A patch of protein surface made mostly of alanine, leucine, valine, proline and phenylalanine offers a binder few charges to pair with. Recognition has to come largely from fitting nonpolar shapes together, along with whatever hydrogen bonds the exposed backbone allows. That is the problem posed by this site on a glutathione S-transferase domain protein from Maricaulaceae, and the binders compared here are variants of one nanobody. All structures and outcomes come from a structural model, so they are plausible predictions that no measurement has confirmed.

The target sequence is: MFMTDLIYRIADPAALAAASLSGAYEGEAHDKADGFIHASTLDQLADTLQIHYADAGRLGVAEIDASALGDTLKWEKSRGGEMFPHIYGPVPFSAITGVHLIKRDEEGAWRLPPELSR

The starting nanobody is: QGQLVESGGGLVQPGGSLRLSCADAGDIDNVFFMAWYRQAPGKERELVARIILDVSTDYADFVKGRFTISRDNAKSTLYLQMNSLKPEDTAMYYCARSGLSNPRRLYWGQGTRVTVSA

Predicted complex (target, then binder):
């Protein structure tokens, strides 16, 4: 276990900015309704963007060190029967090891940086 | 990583204006926040203003209404427009930024001196 295991949170850039000031990311309205913060593996990002963020114009993607989350991180079956990372608690800003800003291209598709495009 | 180079400081009378500039040779798309800090003699360095993820601005209480932070992405330059300057604004002013790949690590310029004196 020498490598950082990354999971990814698609987030409102304003909420990530607020987390940098407060020290923790608390999630957004839909996370509160469900009782945990939704996150994704790298392989799950593209579908998550297409299914759940069709109306957004600009988003952040936070890279989170899963090993820093301890027992708050659970892997649970969700949409489609796949295992998804669910975070039962705030994400310390110190666990956010990187952030990407993404926007739609002229044809409405999300433009992902190479680090997120596998 | 580019270097941060501040300019625009100087001697100004109370009530005057200055515009500080900070050239950032780094890639503007790799910035989590950029900020201006200041340090008066014998005091701790304190935040003046910051732009976070190019979506959120934050000003210290002492500055609100008198100073405006802005960024010209095409020129990779951060500005601080300082109006209605007061003697207590006398300080060394520093440009700072953090990158997306390590948003907690700050990089500092050398500073530019602002002196507000009759």
């Amino acid at each position: 276990m020498f490598m950082t295991d990354l999971i990814y949170r698609i987030a409102d850039p304003a909420a990530l900015a607020a987390a940098s000031l407060s020290g923790a990311y608390e999630g957004e309205a839909h996370d509160k309704a469900d009782g945990f913060i939704h996150a994704s593996t790298l392989d799950q990002l593209a579908d998550t963007l297409q299914i759940h963020y069709a109306d957004a114009g600009r988003l952040g993607v936070a890279e989170i060190d899963a090993s820093a989350l301890g027992d708050t991180l659970k892997w649970e079956k969700s949409r489609g029967g796949e295992m998804f990372p669910h975070i039962y608690g705030p994400v310390p800003f110190s666990a956010i090891t990187g952030v990407h800003l993404i926007k739609r291209d002229e044809e409405g598709a999300w433009r992902l940086p190479p680090e997120l495009s596998r | 990583q580019g270097q941060l180079v501040e300019s625009g400081g100087g001697l100004v009378q109370p009530g005057g204006s200055l515009r500080l500039s900070c050239a950032d040779a780094g890639d503007i798309d790799n910035v989590f926040f950029m900020a201006w800090y200041r340090q008066a003699p014998g005091k701790e360095r304190e935040l003046v203003a910051r732009i976070i993820l190019d979506v959120s601005t934050d000003y210290a209480d002492f500055v609100k209404g008198r100073f405006t932070i802005s960024r010209d992405n095409a020129k990779s330059t951060l500005y601080l427009q300082m109006n209605s300057l007061k003697p207590e604004d006398t300080a060394m002013y520093y440009c700072a930024r953090s990158g997306l790949s390590n948003p907690r690590r700050l990089y500092w310029g050398q500073g530019t001196r602002v002196t507000v004196s009759a």

Residues are numbered sequentially along each chain, without an antibody numbering scheme. The target site has three parts: a helix running through Pro13 to Leu21, a helical stretch carrying Phe93 and Ser94, and a strand that includes Val99 and Leu101. The nanobody's CDR2 loop lies along the first helix, while its CDR3 meets the second and the strand. From CDR1, Phe32 reaches all three. Each design is compared with the working design, the best one so far, which begins as the starting sequence.

The first design combines R50L/L100T, and the modelled interaction gets weaker. In the starting nanobody, Arg50 rests against target Leu21, while Leu100 lies against target Val99 and makes a backbone-to-backbone hydrogen bond with it. The variant cannot be placed reliably on the target. Threonine retains the backbone groups for that bond but offers less nonpolar surface, and leucine lacks arginine's reach. Either substitution could be responsible, and neither is kept.

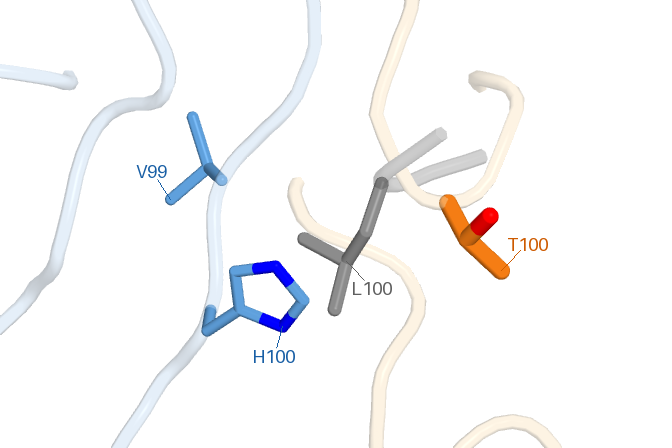
L100T laid onto the earlier design's pose near target Val99 and His100, with the old side chain in gray, the new one in orange and target residues in blue. Dashes in these pictures mark polar contacts in a single prediction; the text goes by what most predictions agree on, which may be fewer bonds.

With S56L in CDR2, the modelled interaction gets stronger. The binder's Ser56 only grazes Ala17 on the target helix, whereas leucine settles against it. Alanine's side chain is just a methyl group, so a longer, nonpolar partner probably covers it better than a small hydroxyl-bearing one can. Leu56 enters the working design.

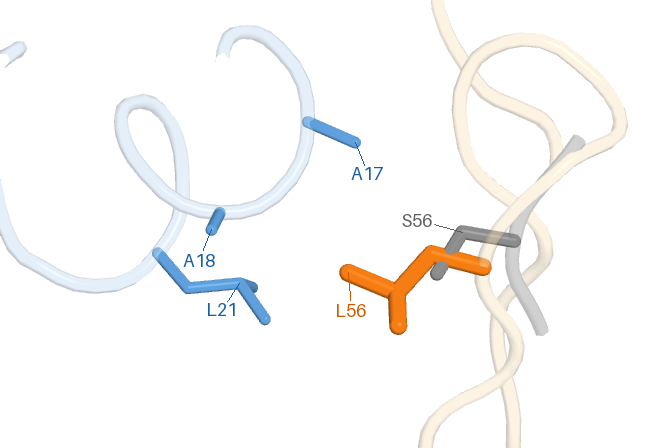
S56L beside target Ala17, Ala18 and Leu21.

One position earlier, V55F weakens the modelled interaction. The binder's Val55 sits against target Pro13 and Ala14, near the start of the helix, and with phenylalanine there no dependable binding arrangement emerges. Both side chains are hydrophobic, so the likely problem is fitting a large, rigid ring where compact valine sits. Val55 stays.

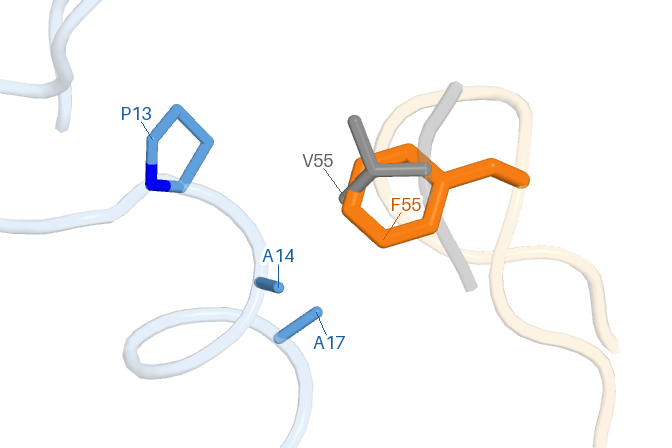
V55F with target Pro13, Ala14 and Ala17.

R104S, in CDR3, leaves the modelled interaction about the same. The binder's Arg104 lies against target Phe93 and Ser94, and serine keeps only the Phe93 contact. Elsewhere, binder Pro103 picks up target Ile96, while binder Leu53 loses target Leu16. These shifts may offset each other, and the positive charge appears dispensable in this setting. The working design retains arginine.

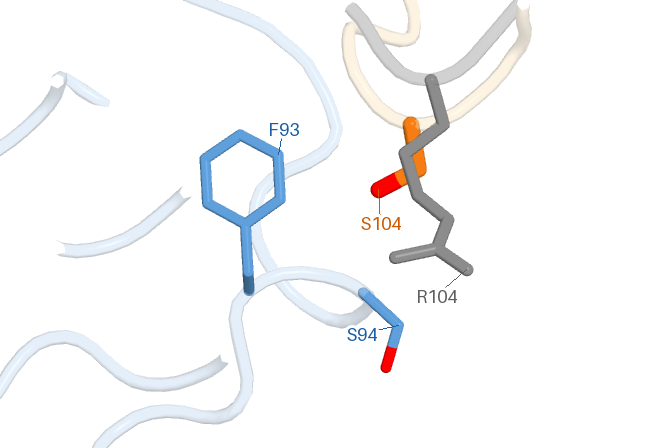
R104S next to target Phe93 and Ser94.

The modelled interaction holds roughly steady with L56M. The binder's leucine contacts target Ala17, and methionine reaches both Ala17 and Ala18. That wider reach brings no evident benefit, perhaps because a more flexible chain costs more to hold in place. Either nonpolar residue seems to suit this face of the helix, and Leu56 remains.

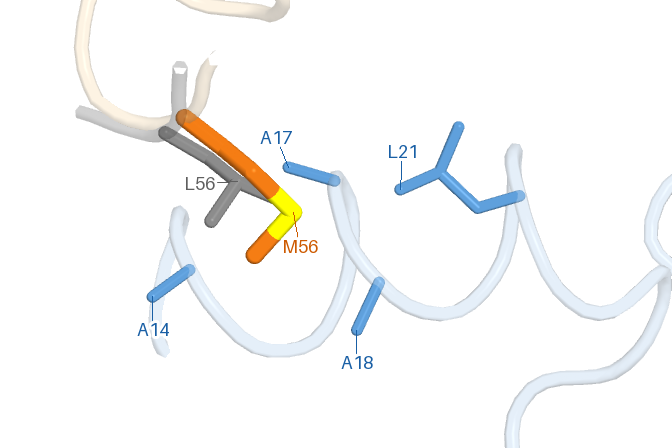
L56M alongside target Ala14, Ala17, Ala18 and Leu21.

In CDR1, F32N makes the modelled interaction weaker. The ring of binder Phe32 touches target Ser20, Phe93 and Val99, bridging the three parts of the site. With asparagine, the model finds no convincing placement for the nanobody. A short polar amide probably cannot span the same space or match the nonpolar surfaces around it, and Phe32 is retained.

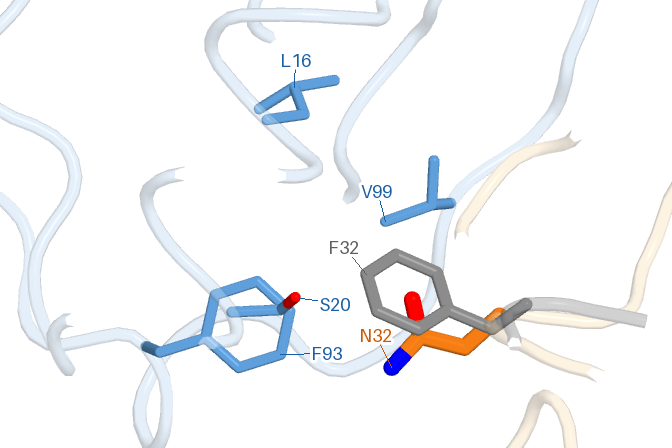
F32N among target Leu16, Ser20, Phe93 and Val99.

G99T, in CDR3, strengthens the modelled interaction. Neither glycine nor threonine at this binder position makes a consistent contact with the target, although nearby binder Pro103 gains one with Gly98 on the target strand. Threonine allows fewer backbone conformations than glycine, so it may steady the loop in a shape that suits the strand. Thr99 joins Leu56 in the working design.

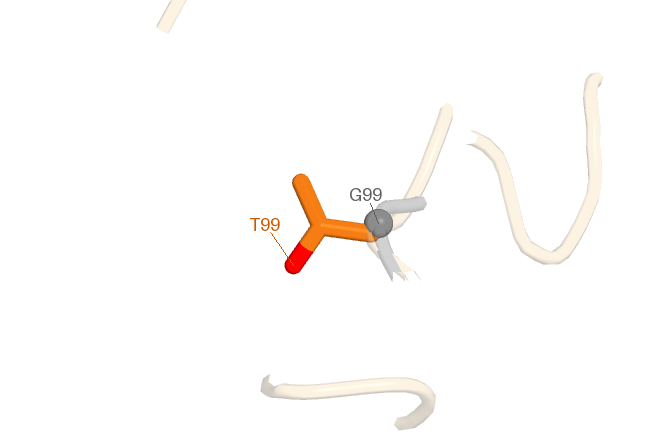
G99T, with no target residue close enough to be drawn.

Back in CDR2, D58N has no appreciable effect on the modelled interaction. The binder's Asp58 leans on target Leu21, and asparagine does the same. The two are nearly identical in shape, which suggests that the negative charge matters little to this contact. Asp58 is left in place.

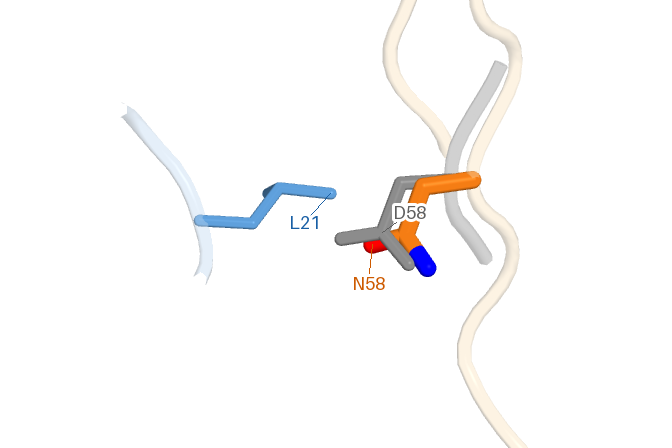
D58N beside target Leu21.

L53F gives a weaker modelled interaction. The binder's Leu53 fits between the target's helix and strand, touching Pro13, Leu16, Ala17 and Leu101. Phenylalanine loses Ala17, keeps the others and adds target Gly60, Val99 and His100. Touching more residues need not mean fitting better: the flat ring may sit awkwardly in a space that suits leucine's branched tip. The working design keeps Leu53.

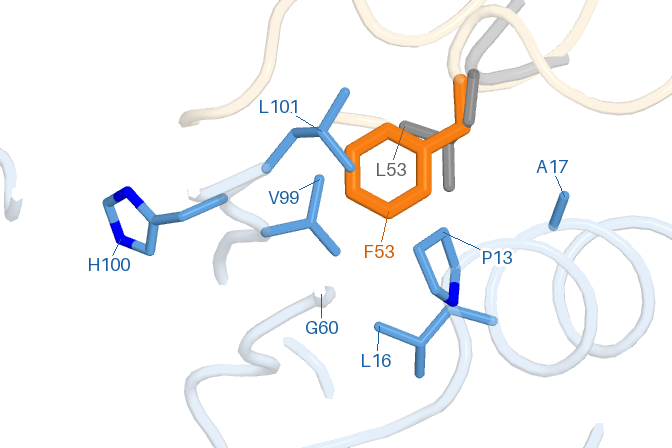
L53F surrounded by target Pro13, Leu16, Ala17, Gly60, Val99, His100 and Leu101.

The CDR1 substitution I28P yields a stronger modelled interaction. Neither residue is in steady touch with the target, so the contacts do not explain the gain. Proline's ring restricts the backbone, and one possibility is that it helps to shape the loop carrying binder Phe32. Pro28 is carried forward with Leu56 and Thr99.

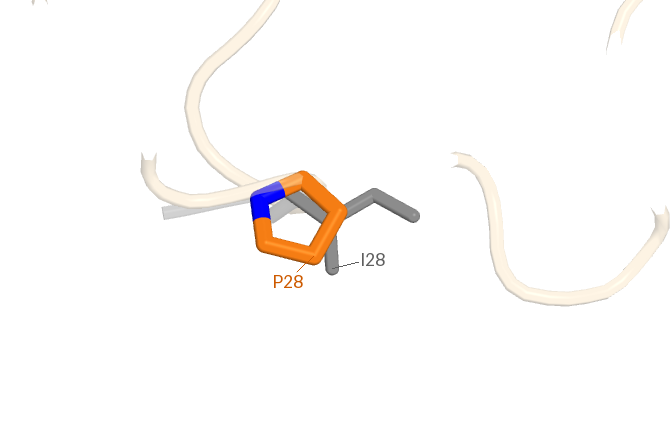
I28P, with no target residue near enough to show.

With T57I, the modelled interaction is essentially unchanged. Binder position 57 lies between CDR2 residues that touch the target helix, but neither threonine nor isoleucine makes a lasting contact of its own. Both branch close to the backbone, which may make the exchange easy to accommodate. This design is not adopted.

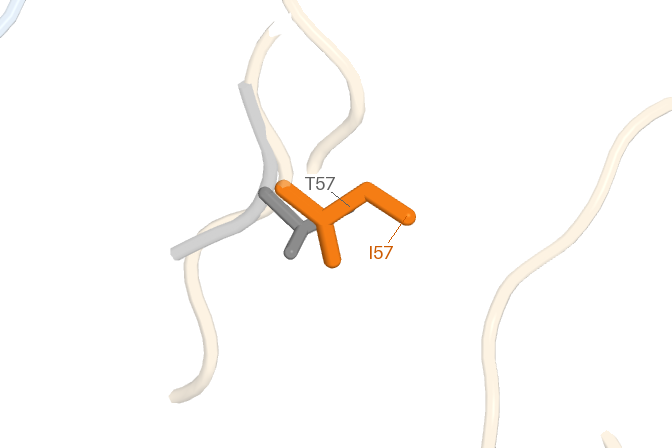
T57I, with no target residue within drawing range.

The paired substitutions I52F/L53M weaken the modelled interaction. At binder position 52, phenylalanine keeps isoleucine's contacts with target Ala17 and Leu21 and adds Ser20. At position 53, methionine holds on to target Leu101 but gives up Pro13, Leu16 and Ala17. Binder Val55 also loses target Ala14, and binder Leu56 loses target Leu21.

Meanwhile, the binder's Pro103 and Arg104 both gain contact with target Thr97, and Arg104 forms a hydrogen bond to the backbone of target Ser94. The pattern suggests that the nanobody tilts toward its CDR3 side at the expense of CDR2's fit along the helix. The loss cannot be assigned to either substitution alone, and both are set aside.

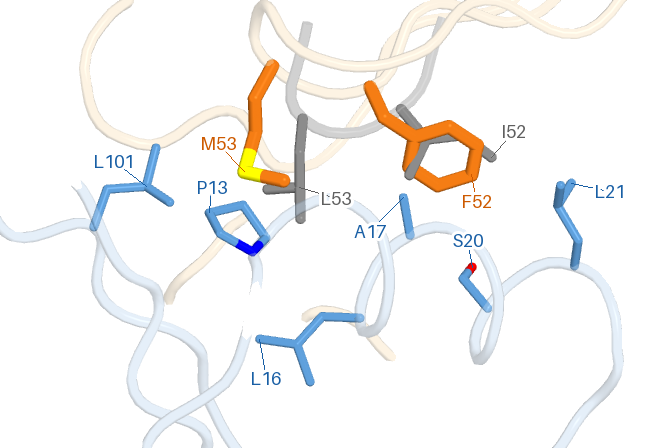
I52F/L53M with target Pro13, Leu16, Ala17, Ser20, Leu21 and Leu101.

M34V makes little difference to the modelled interaction. Neither side chain at this CDR1 position consistently reaches the target, and the nanobody appears to tolerate the smaller one. Met34 stays in the working design.

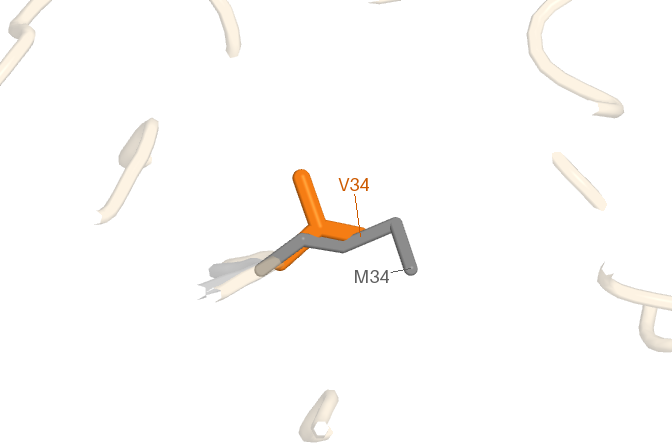
M34V, with no target residue close enough to appear.

When F33M/T57I are made together, the modelled interaction gets stronger. Neither binder position has a steady target contact before or after, so direct contacts offer no explanation. T57I alone makes no clear difference on the same working design, which points to F33M or to the combination, though F33M is not tested by itself. Methionine might alter how the neighboring binder Phe32 is presented. Both substitutions enter the working design.

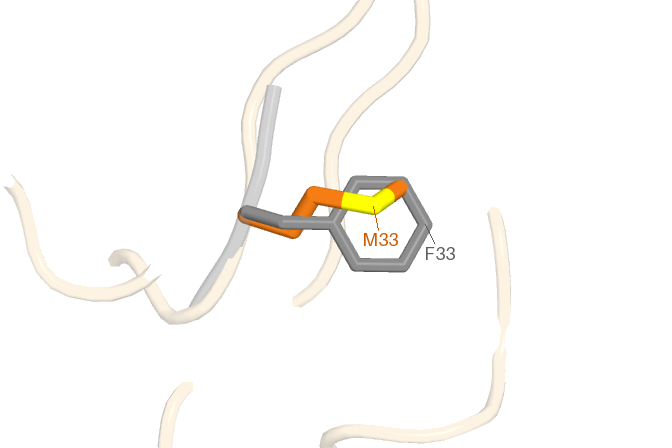
F33M, with no target residue near enough to be drawn.

R104I leaves the modelled interaction weaker. Isoleucine at this binder position keeps the contact with target Phe93 and loses the one with Ser94. Serine loses that same contact without a clear penalty, so neither this loss nor the missing charge is a sufficient explanation. Isoleucine's branched, wholly nonpolar side chain may suit the loop less well than arginine or serine does, although the two substitutions are made on different working designs. Arg104 is kept.

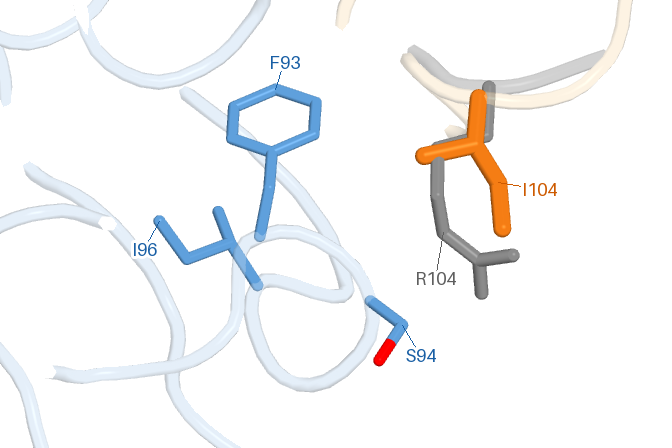
R104I near target Phe93, Ser94 and Ile96.

With F32Q, the modelled interaction gets much weaker. In the working design, binder Phe32 still bridges target Ser20, Phe93 and Val99, while the glutamine variant has no trustworthy position on the target. Glutamine is longer than asparagine, yet both fare poorly. This suggests that the position needs a broad nonpolar surface, which a longer amide cannot supply. Phe32 remains.

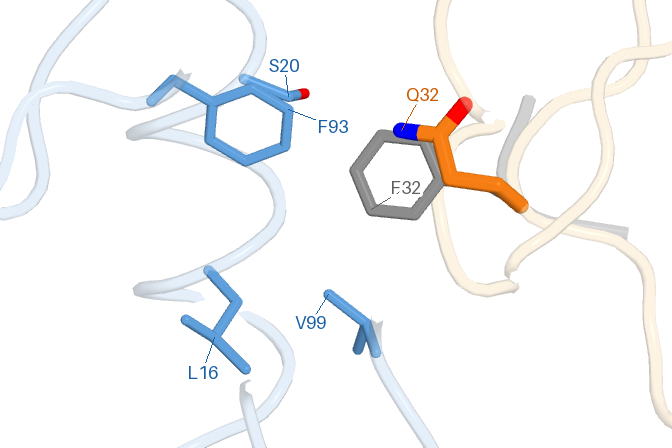
F32Q among target Leu16, Ser20, Phe93 and Val99.

The best design overall carries I28P/F33M/S56L/T57I/G99T. Its modelled interaction is much stronger than that of the starting nanobody, and its interface is predicted with moderate confidence.

Its sequence is: QGQLVESGGGLVQPGGSLRLSCADAGDPDNVFMMAWYRQAPGKERELVARIILDVLIDYADFVKGRFTISRDNAKSTLYLQMNSLKPEDTAMYYCARSTLSNPRRLYWGQGTRVTVSA

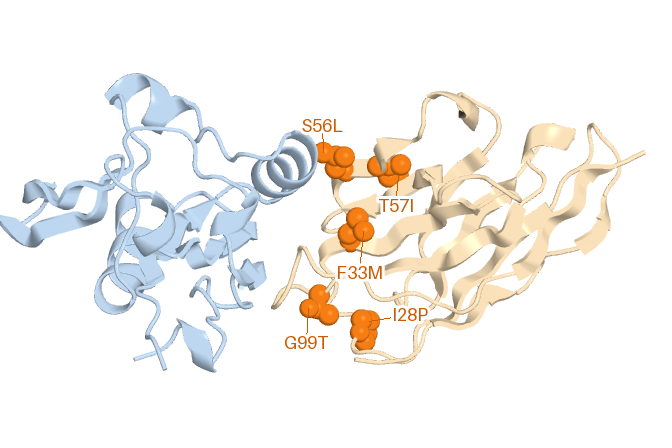
The whole final complex, with the target in pale blue, the binder in pale orange and the side chains that differ from the start as orange spheres.

For this target, the predictions favor a closely fitted nonpolar surface. Phenylalanine at binder position 32 links target Ser20, Phe93 and Val99. Along the target helix from Pro13 to Leu21, they favor medium-sized aliphatic side chains on the binder: Ile52, Leu53, Val55, and leucine or methionine at 56. Binder Arg50 and Asp58 also meet target Leu21, with asparagine serving about as well at 58.

On the other side of the site, the favored design pairs the backbone of binder Leu100 with that of target Val99, and sets binder Pro103 against target Phe93 and Gly98. Arginine or serine is acceptable at binder position 104. Away from the contact surface, the predictions favor Pro28, Thr99 and the Met33 and Ile57 pair in the nanobody, possibly because they shape its loops.

The binder changes predicted to weaken binding are polar amides at 32, phenylalanine at 53 or 55, isoleucine at 104, and the combinations R50L/L100T and I52F/L53M. Even on this hydrophobic site, the model favors side chains that match the available space over those that simply add nonpolar bulk.